Q: A methionine lies beside a pair of isoleucines on one helix of the target, a bacterial Fic family protein. How does a 63-residue minibinder meet that surface?

Target: MKELKIFYFDLPHAIQVHDMIIEISGGMPGYDADKVRMLESTLAHIQNDLYYPTFLDKIAHLLYSINKSHAFFDGNKRSSLALSAYLLQINGYDYCITDFILRMENIVVWVADNKIEKDLLKDIIEDIIMEQERESVQLALIHALSLKCDT

Starting binder: MTFEEFLKELPPDQGERLRRFLSRFMTPEEIEEIFQEAAEEGGENAVILYLIIKAAGRRIFRR

Predicted structure:
Amino acid sequence: MKELKIFYFDLPHAIQVHDMIIEISGGMPGYDADKVRMLESTLAHIQNDLYYPTFLDKIAHLLYSINKSHAFFDGNKRSSLALSAYLLQINGYDYCITDFILRMENIVVWVADNKIEKDLLKDIIEDIIMEQERESVQLALIHALSLKCDT
Amino acid sequence: MTFEEFLKELPPDQGERLRRFLSRFMTPEEIEEIFQEAAEEGGENAVILYLIIKAAGRRIFRR
Repeated sequence: MKELKIFYFDLPHAIQVHDMIIEISGGMPGYDADKVRMLESTLAHIQNDLYYPTFLDKIAHLLYSINKSHAFFDGNKRSSLALSAYLLQINGYDYCITDFILRMENIVVWVADNKIEKDLLKDIIEDIIMEQERESVQLALIHALSLKCDT
Repeated sequence: MTFEEFLKELPPDQGERLRRFLSRFMTPEEIEEIFQEAAEEGGENAVILYLIIKAAGRRIFRR
């Protein structure tokens, strides 16, 4: 059985999406030239099925890398969310994009704050794509946020 | 609520930038349809982001 083709975007497209976000939301436009080269490498590297065999592996790594890289002067969290949602859109995951944005809005903040690690991020994204709510993932998220478990 | 009513809840500069941006890619009718897909489910930032992503699909996907 042949694998479904996965569609990707490149660095110029990533920058365009980021620029649209800054145009509307405000903030400092632009990027660090060296750090944006690491983003370009990430966008190429996720295409390698030996390292990222599933779409889930690819999108989780992409979101995490954009979120942590600080390649853009402003809007890295928002861009990590937007570019991941864009990857969903071009790959036929339109059905879950609204849910992805809504559920991930806070998740990207917590990833940036080192409260959510990549493995948990991947599990959260999997639940969104599969339209499921595994109790183990929900409990892992509560635990990861344990400093905020009281009202 | 309508897209125009939503814009009134945003800071004036942001609302105008959003309207101007989206108008480059979509008709008012298209904007309203896409807005309604997200409006009942999302907060302001999520709705804005959804609109940006849909507009990006129309502009950037030329490969």

A: Binder helices 2 and 4 cover the target's Met20, Ile21 and Ile24, and helix 4 also reaches target helices bearing Ala82 and Ile101. All structures and binding outcomes here are computed, with no experiment behind them. Edited residues are always the binder's, and the parent sequence is the best design so far.

Q: What does N45Y+A46K do?

A: Predicted affinity decreases. In helix 4, Asn45 and Ala46 graze the target's Glu105, and Ala46 also brushes Ile101 and Leu102. The mutant cannot be placed reliably, so crowding by the larger side chains is only a guess.

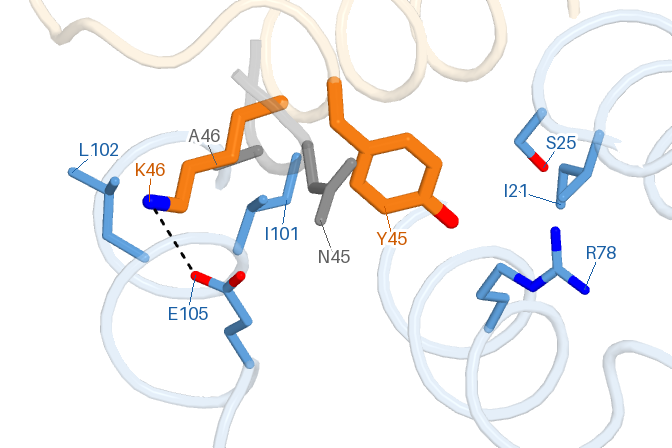
N45Y+A46K near target Ile101, Leu102 and Glu105, with old side chains gray, new ones orange and target residues blue. Each close-up shows one of several predicted models, with close polar atoms joined by dashes; the text counts only contacts that most of the models share.

Q: And E37S, in helix 3?

A: Predicted affinity is essentially unchanged. Glu37 only skims the target's Thr98, and serine makes no lasting contact. The parent sequence stays.

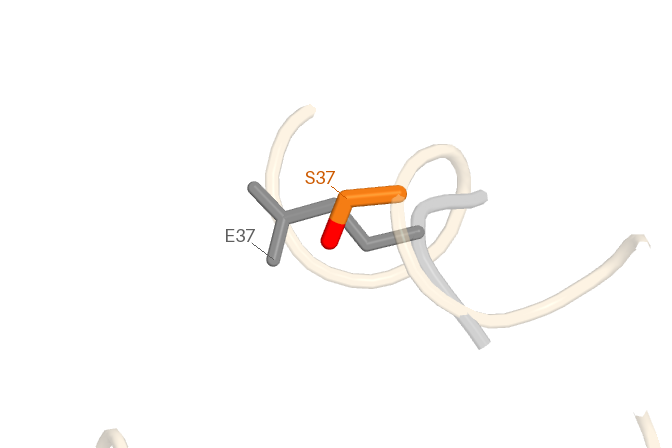
E37S, with no target residue near enough to draw.

Q: What about I48V+R63Q?

A: Binding is expected to stay about the same. Valine in helix 4 grazes the target's Ile24 just as isoleucine does, and terminal residue 63 has no stable partner either way.

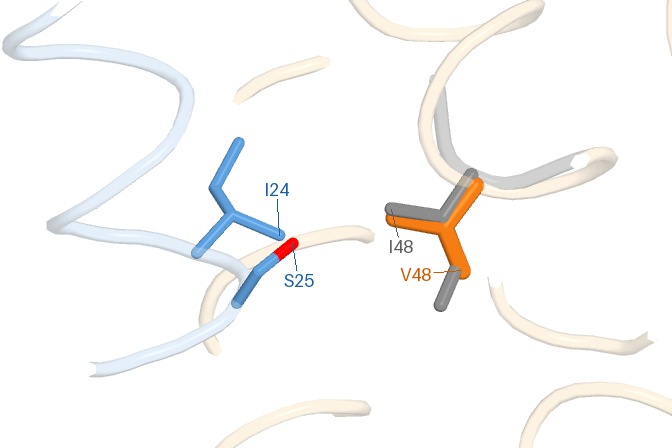
I48V beside target Ile24 and Ser25.

Q: How does L49Q+A56G fare?

A: It is predicted to weaken binding. Leu49 nestles among the target's Ile21, Arg78, Leu81 and Ala82, while Ala56 lightly meets Val17, Met20 and Tyr86. No reliable complex emerges. A polar amide may suit that largely greasy pocket poorly, and glycine may loosen helix 4.

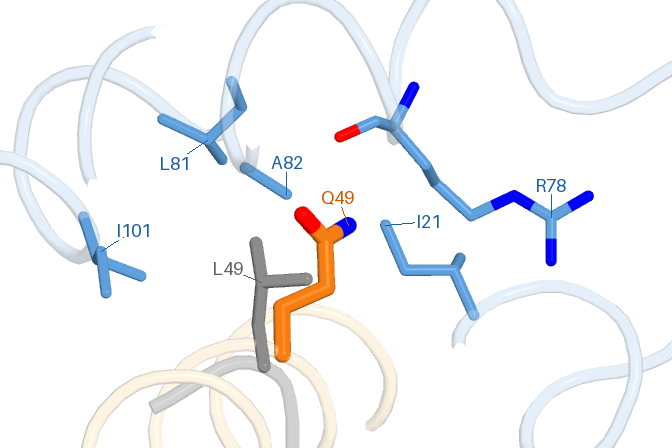
L49Q among target Ile21, Arg78, Leu81 and Ala82.

Q: What comes of A46Q+I52M?

A: This mutant is expected to be a weaker binder. Yet Gln46 gains packing against the target's Ile101 and a hydrogen bond to Glu105, and Met52 keeps isoleucine's partners, Met20, Ile21 and Ile24. The contacts do not explain the loss.

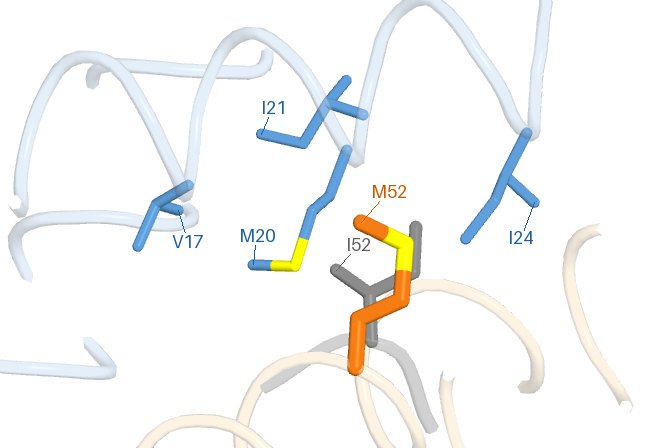
I52M against target Met20, Ile21 and Ile24.

Q: And I60M+F61L, at the end of helix 4?

A: Predicted affinity holds roughly level. Met60 keeps the target's His13, Gln16 and Tyr86 but loses Met20, and Leu61 gives up a faint touch on Tyr86. This end appears tolerant.

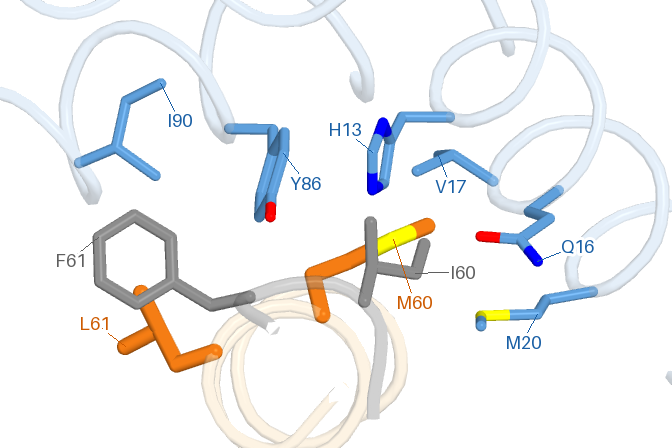
I60M+F61L near target His13, Gln16, Met20 and Tyr86.

Q: What happens with E37Y+I53V?

A: Little change in binding is predicted. Tyr37 rests more fully on the target's Thr98. Val53, in helix 4, keeps Ala82 and Ala85 and adds a backbone hydrogen bond to Gln89. Neither edit is retained.

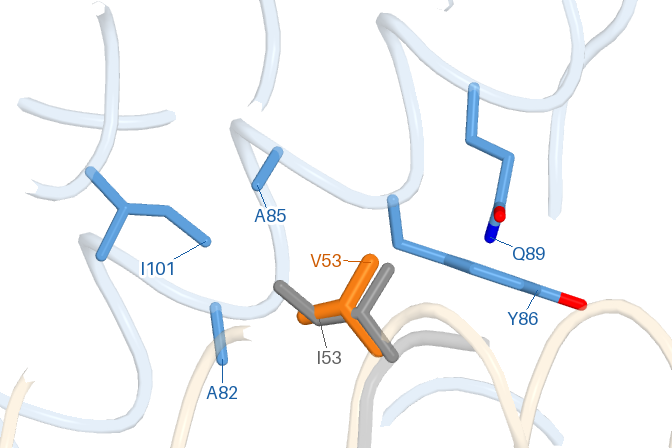
I53V facing target Ala82, Ala85 and Gln89.

Q: How about F21S+A46E?

A: Expected affinity hardly moves. In helix 2, Ser21 keeps the target's Ile24 but loses Met20, which binder Phe25 picks up. Glu46 lies against Ile101 and Leu102 but brings its negative charge near Glu105. Binder Lys54 gains a hydrogen bond to target Gln89 and a salt bridge to Asp94, so gains and losses may cancel.

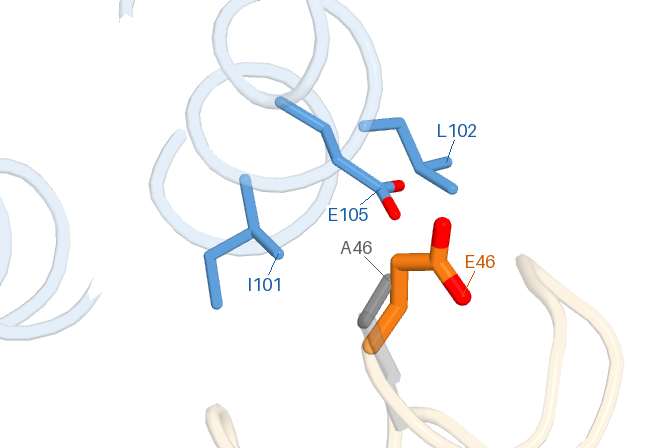
A46E beside target Ile101, Leu102 and Glu105.

Q: What does Q14L+R63A give?

A: Predicted affinity decreases. Leu14 in helix 2 meets the target's Ile24 as glutamine does, residue 63 still lacks a steady partner, and binder Lys54 gains a salt bridge to target Asp94. Nothing there accounts for the decline.

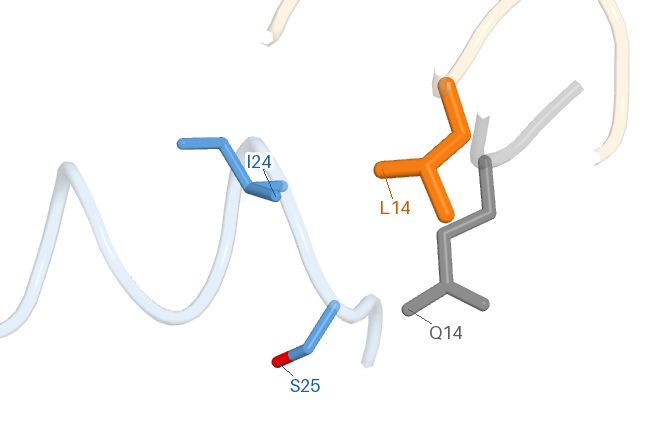
Q14L near target Ile24 and Ser25.

Q: And A46E+A56S?

A: The pair is predicted to weaken binding. Glu46 again gains packing while approaching the like-charged target Glu105, and Ser56 loses alanine's light contacts with Val17 and Met20. Since A46E also appears in a neutral mutant, repulsion alone may not be the cause.

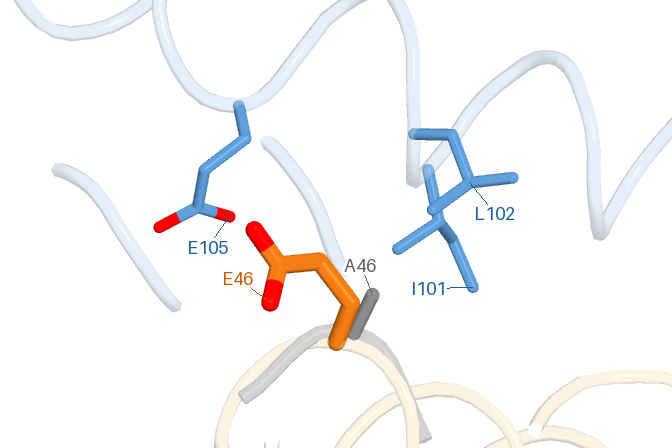
A46E with target Ile101, Leu102 and Glu105.

Q: What of A46V+I53V?

A: Predicted affinity increases, and this becomes the parent sequence. Val46 settles against the target's Ile101 and Leu102, which alanine only brushes. Val53 keeps Ala82 and Ala85 and adds the backbone bond to Gln89. I53V is neutral alongside E37Y, hinting that a small hydrophobe at 46 helps, though no mutant isolates it.

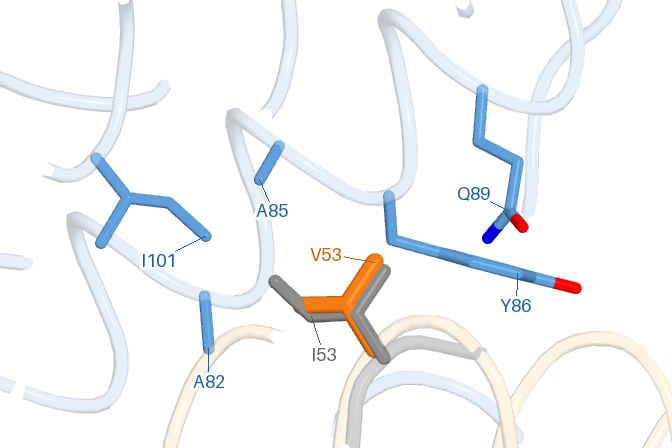
I53V near target Ala82, Ala85 and Gln89.

Q: How does L18P+K54P do?

A: It is expected to be a much weaker binder. In the parent sequence, Leu18 leans on the target's Ile24 and Lys54 skims Gln89. The mutant has no dependable placement, plausibly because prolines break the backbone hydrogen bonding of helices 2 and 4.

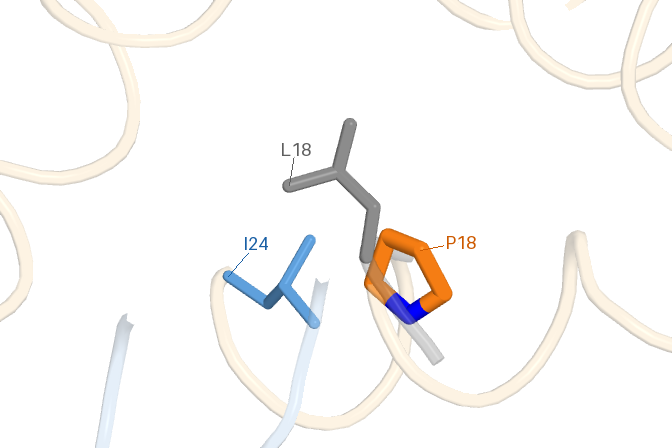
L18P near target Ile24, overlaid on the parent sequence's pose.

Q: And R24K+Y50W?

A: Predicted affinity falls. Lys24 in helix 2 loses arginine's salt bridge to the target's Glu23, despite having the same charge. Trp50 in helix 4 adds Thr98 to tyrosine's Ile97 and Ile101, while binder Leu49 loses target Ala82. Either the shorter lysine or the bulkier ring could be responsible.

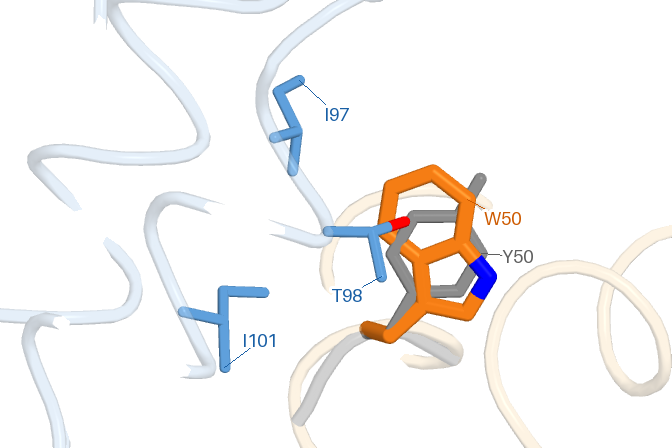
Y50W against target Ile97, Thr98 and Ile101.

Q: What about V53I+I60L?

A: Binding is predicted to remain similar. Ile53 trades the target's Ala82 for Ile101, Leu60 keeps His13 and Tyr86, and binder Tyr50 gains target Thr98. These conservative swaps are not carried forward.

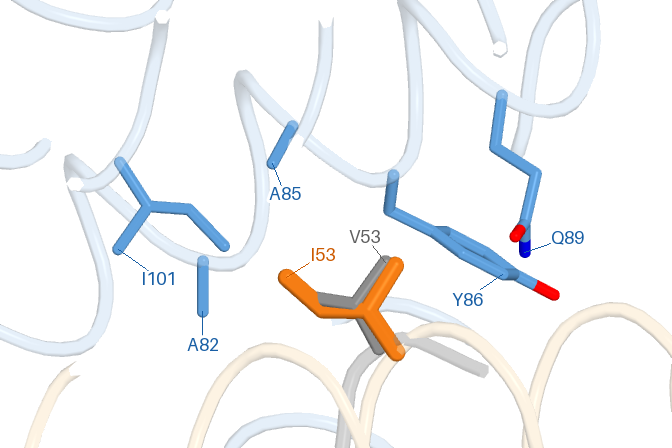
V53I among target Ala82, Ala85, Gln89 and Ile101.

Q: What does F21L do?

A: It is predicted to strengthen binding and joins the parent sequence. Leucine keeps the target's Met20 and Ile24 and adds Glu23. Binder Phe25 also reaches Met20, and binder Tyr50 reaches Thr98. With serine tolerated in an earlier pair, the ring seems dispensable, and leucine may fit better while staying hydrophobic.

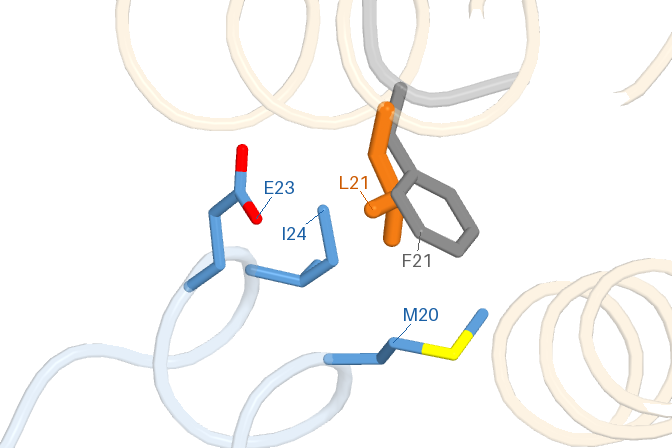
F21L against target Met20, Glu23 and Ile24.

Q: And G57Y+I60R?

A: This is expected to be a stronger binder, so both edits are kept. Gly57 in helix 4 scarcely reaches the target, whereas tyrosine lies against its Gln89 and Ile90. Residue 60 switches from target Tyr86 to His13, and binder Val53 loses its backbone bond to Gln89. The ring may fill empty space, but the edits' contributions cannot be separated.

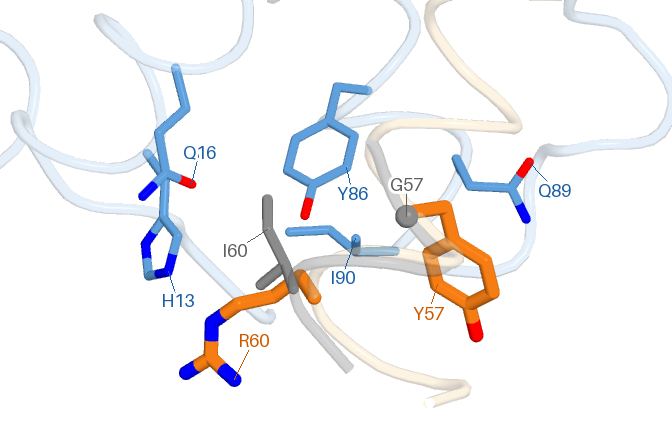
G57Y+I60R near target His13, Tyr86, Gln89 and Ile90.

Q: How does E41K+I48T fare?

A: Predicted affinity decreases sharply. In the parent sequence, Glu41 in helix 3 rests on the target's Thr98 and Ile48 grazes Ile24. The mutant's placement is too uncertain to read, so either the charge reversal or the polar threonine could matter.

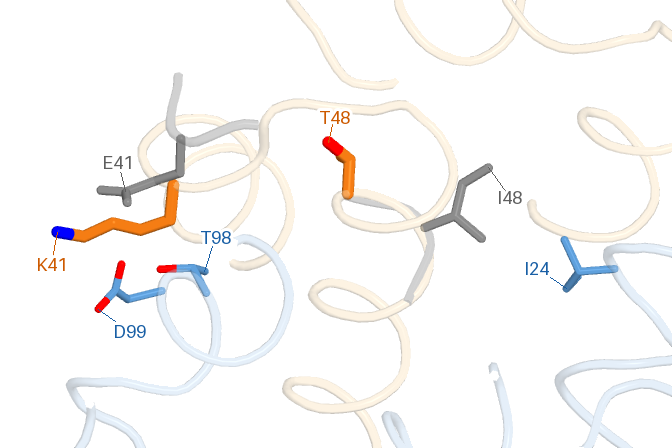
E41K+I48T near target Ile24, Thr98 and Asp99, overlaid on the parent sequence's pose.

Q: What about F25Y+I48T?

A: It is predicted to weaken binding greatly. Phe25 covers the target's Met20 beforehand, and again no trustworthy complex results. The added hydroxyl may hurt, but the shared I48T draws suspicion. Valine is tolerated there, so position 48 may need a hydrophobe to support the binder's fold.

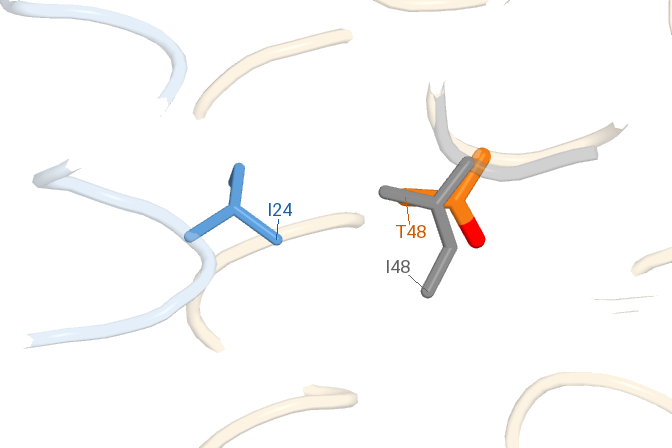
I48T near target Ile24, overlaid on the parent sequence's pose.

Q: And R17W+V53I?

A: A far weaker binder is expected. Arg17 in helix 2 hydrogen-bonds to the backbone of the target's Glu23 and Ile24. Tryptophan lies against both and bonds to Glu23, but the Ile24 bond disappears, as does binder Arg24's salt bridge to Glu23. Ile53 exchanges target Ala82 for Gln89. Isoleucine is tolerated there earlier, making R17W the likelier cause.

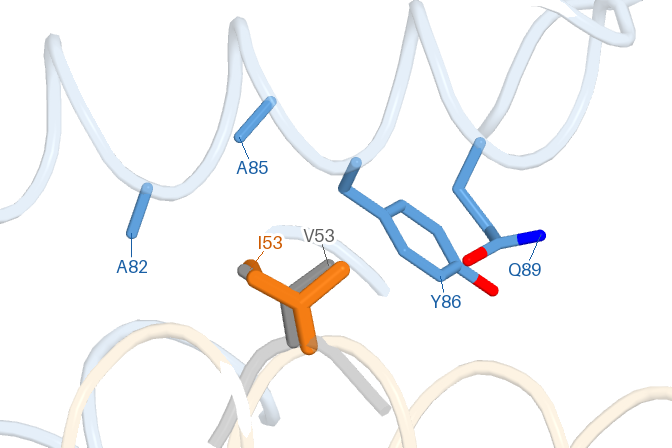
V53I near target Ala82, Ala85, Tyr86 and Gln89.

Q: Which design is best overall?

A: The one carrying F21L+A46V+I53V+G57Y+I60R, with a confidently modelled interface and much higher predicted affinity than the start.

Final binder: MTFEEFLKELPPDQGERLRRLLSRFMTPEEIEEIFQEAAEEGGENVVILYLIVKAAYRRRFRR

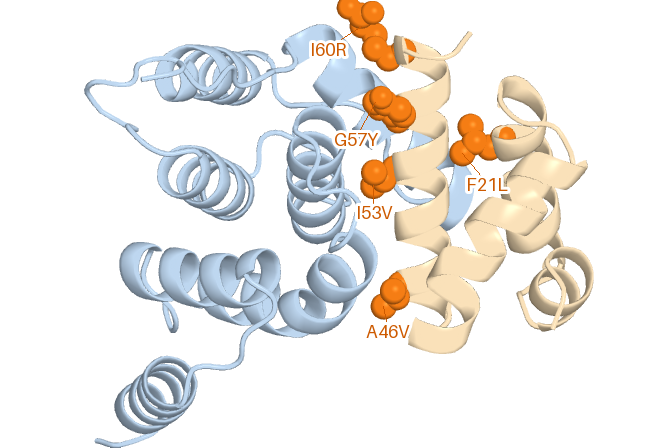
The final complex, target pale blue and binder pale orange, with side chains changed from the start as orange spheres.

Q: What does this target want from a binder?

A: The predictions favor hydrophobic cover for its Met20, Ile21 and Ile24, supplied by binder Leu18, Leu21, Phe25, Leu49 and Ile52. They favor compact hydrophobes along helix 4, with Val46 on target Ile101 and Leu102 and Val53 on Ala82 and Ala85. Binder Tyr50 covers target Ile97 and Thr98, and Tyr57 covers Gln89 and Ile90. Binder arginines 17 and 24 suit the target's Glu23 and nearby backbone, while position 60 accepts several side chains.

Mutants with helix prolines, polar residues at 48 or 49, glycine or serine at 56, or replacements for those arginines all have lower predicted affinity. These are best avoided, though each warning rests on paired edits.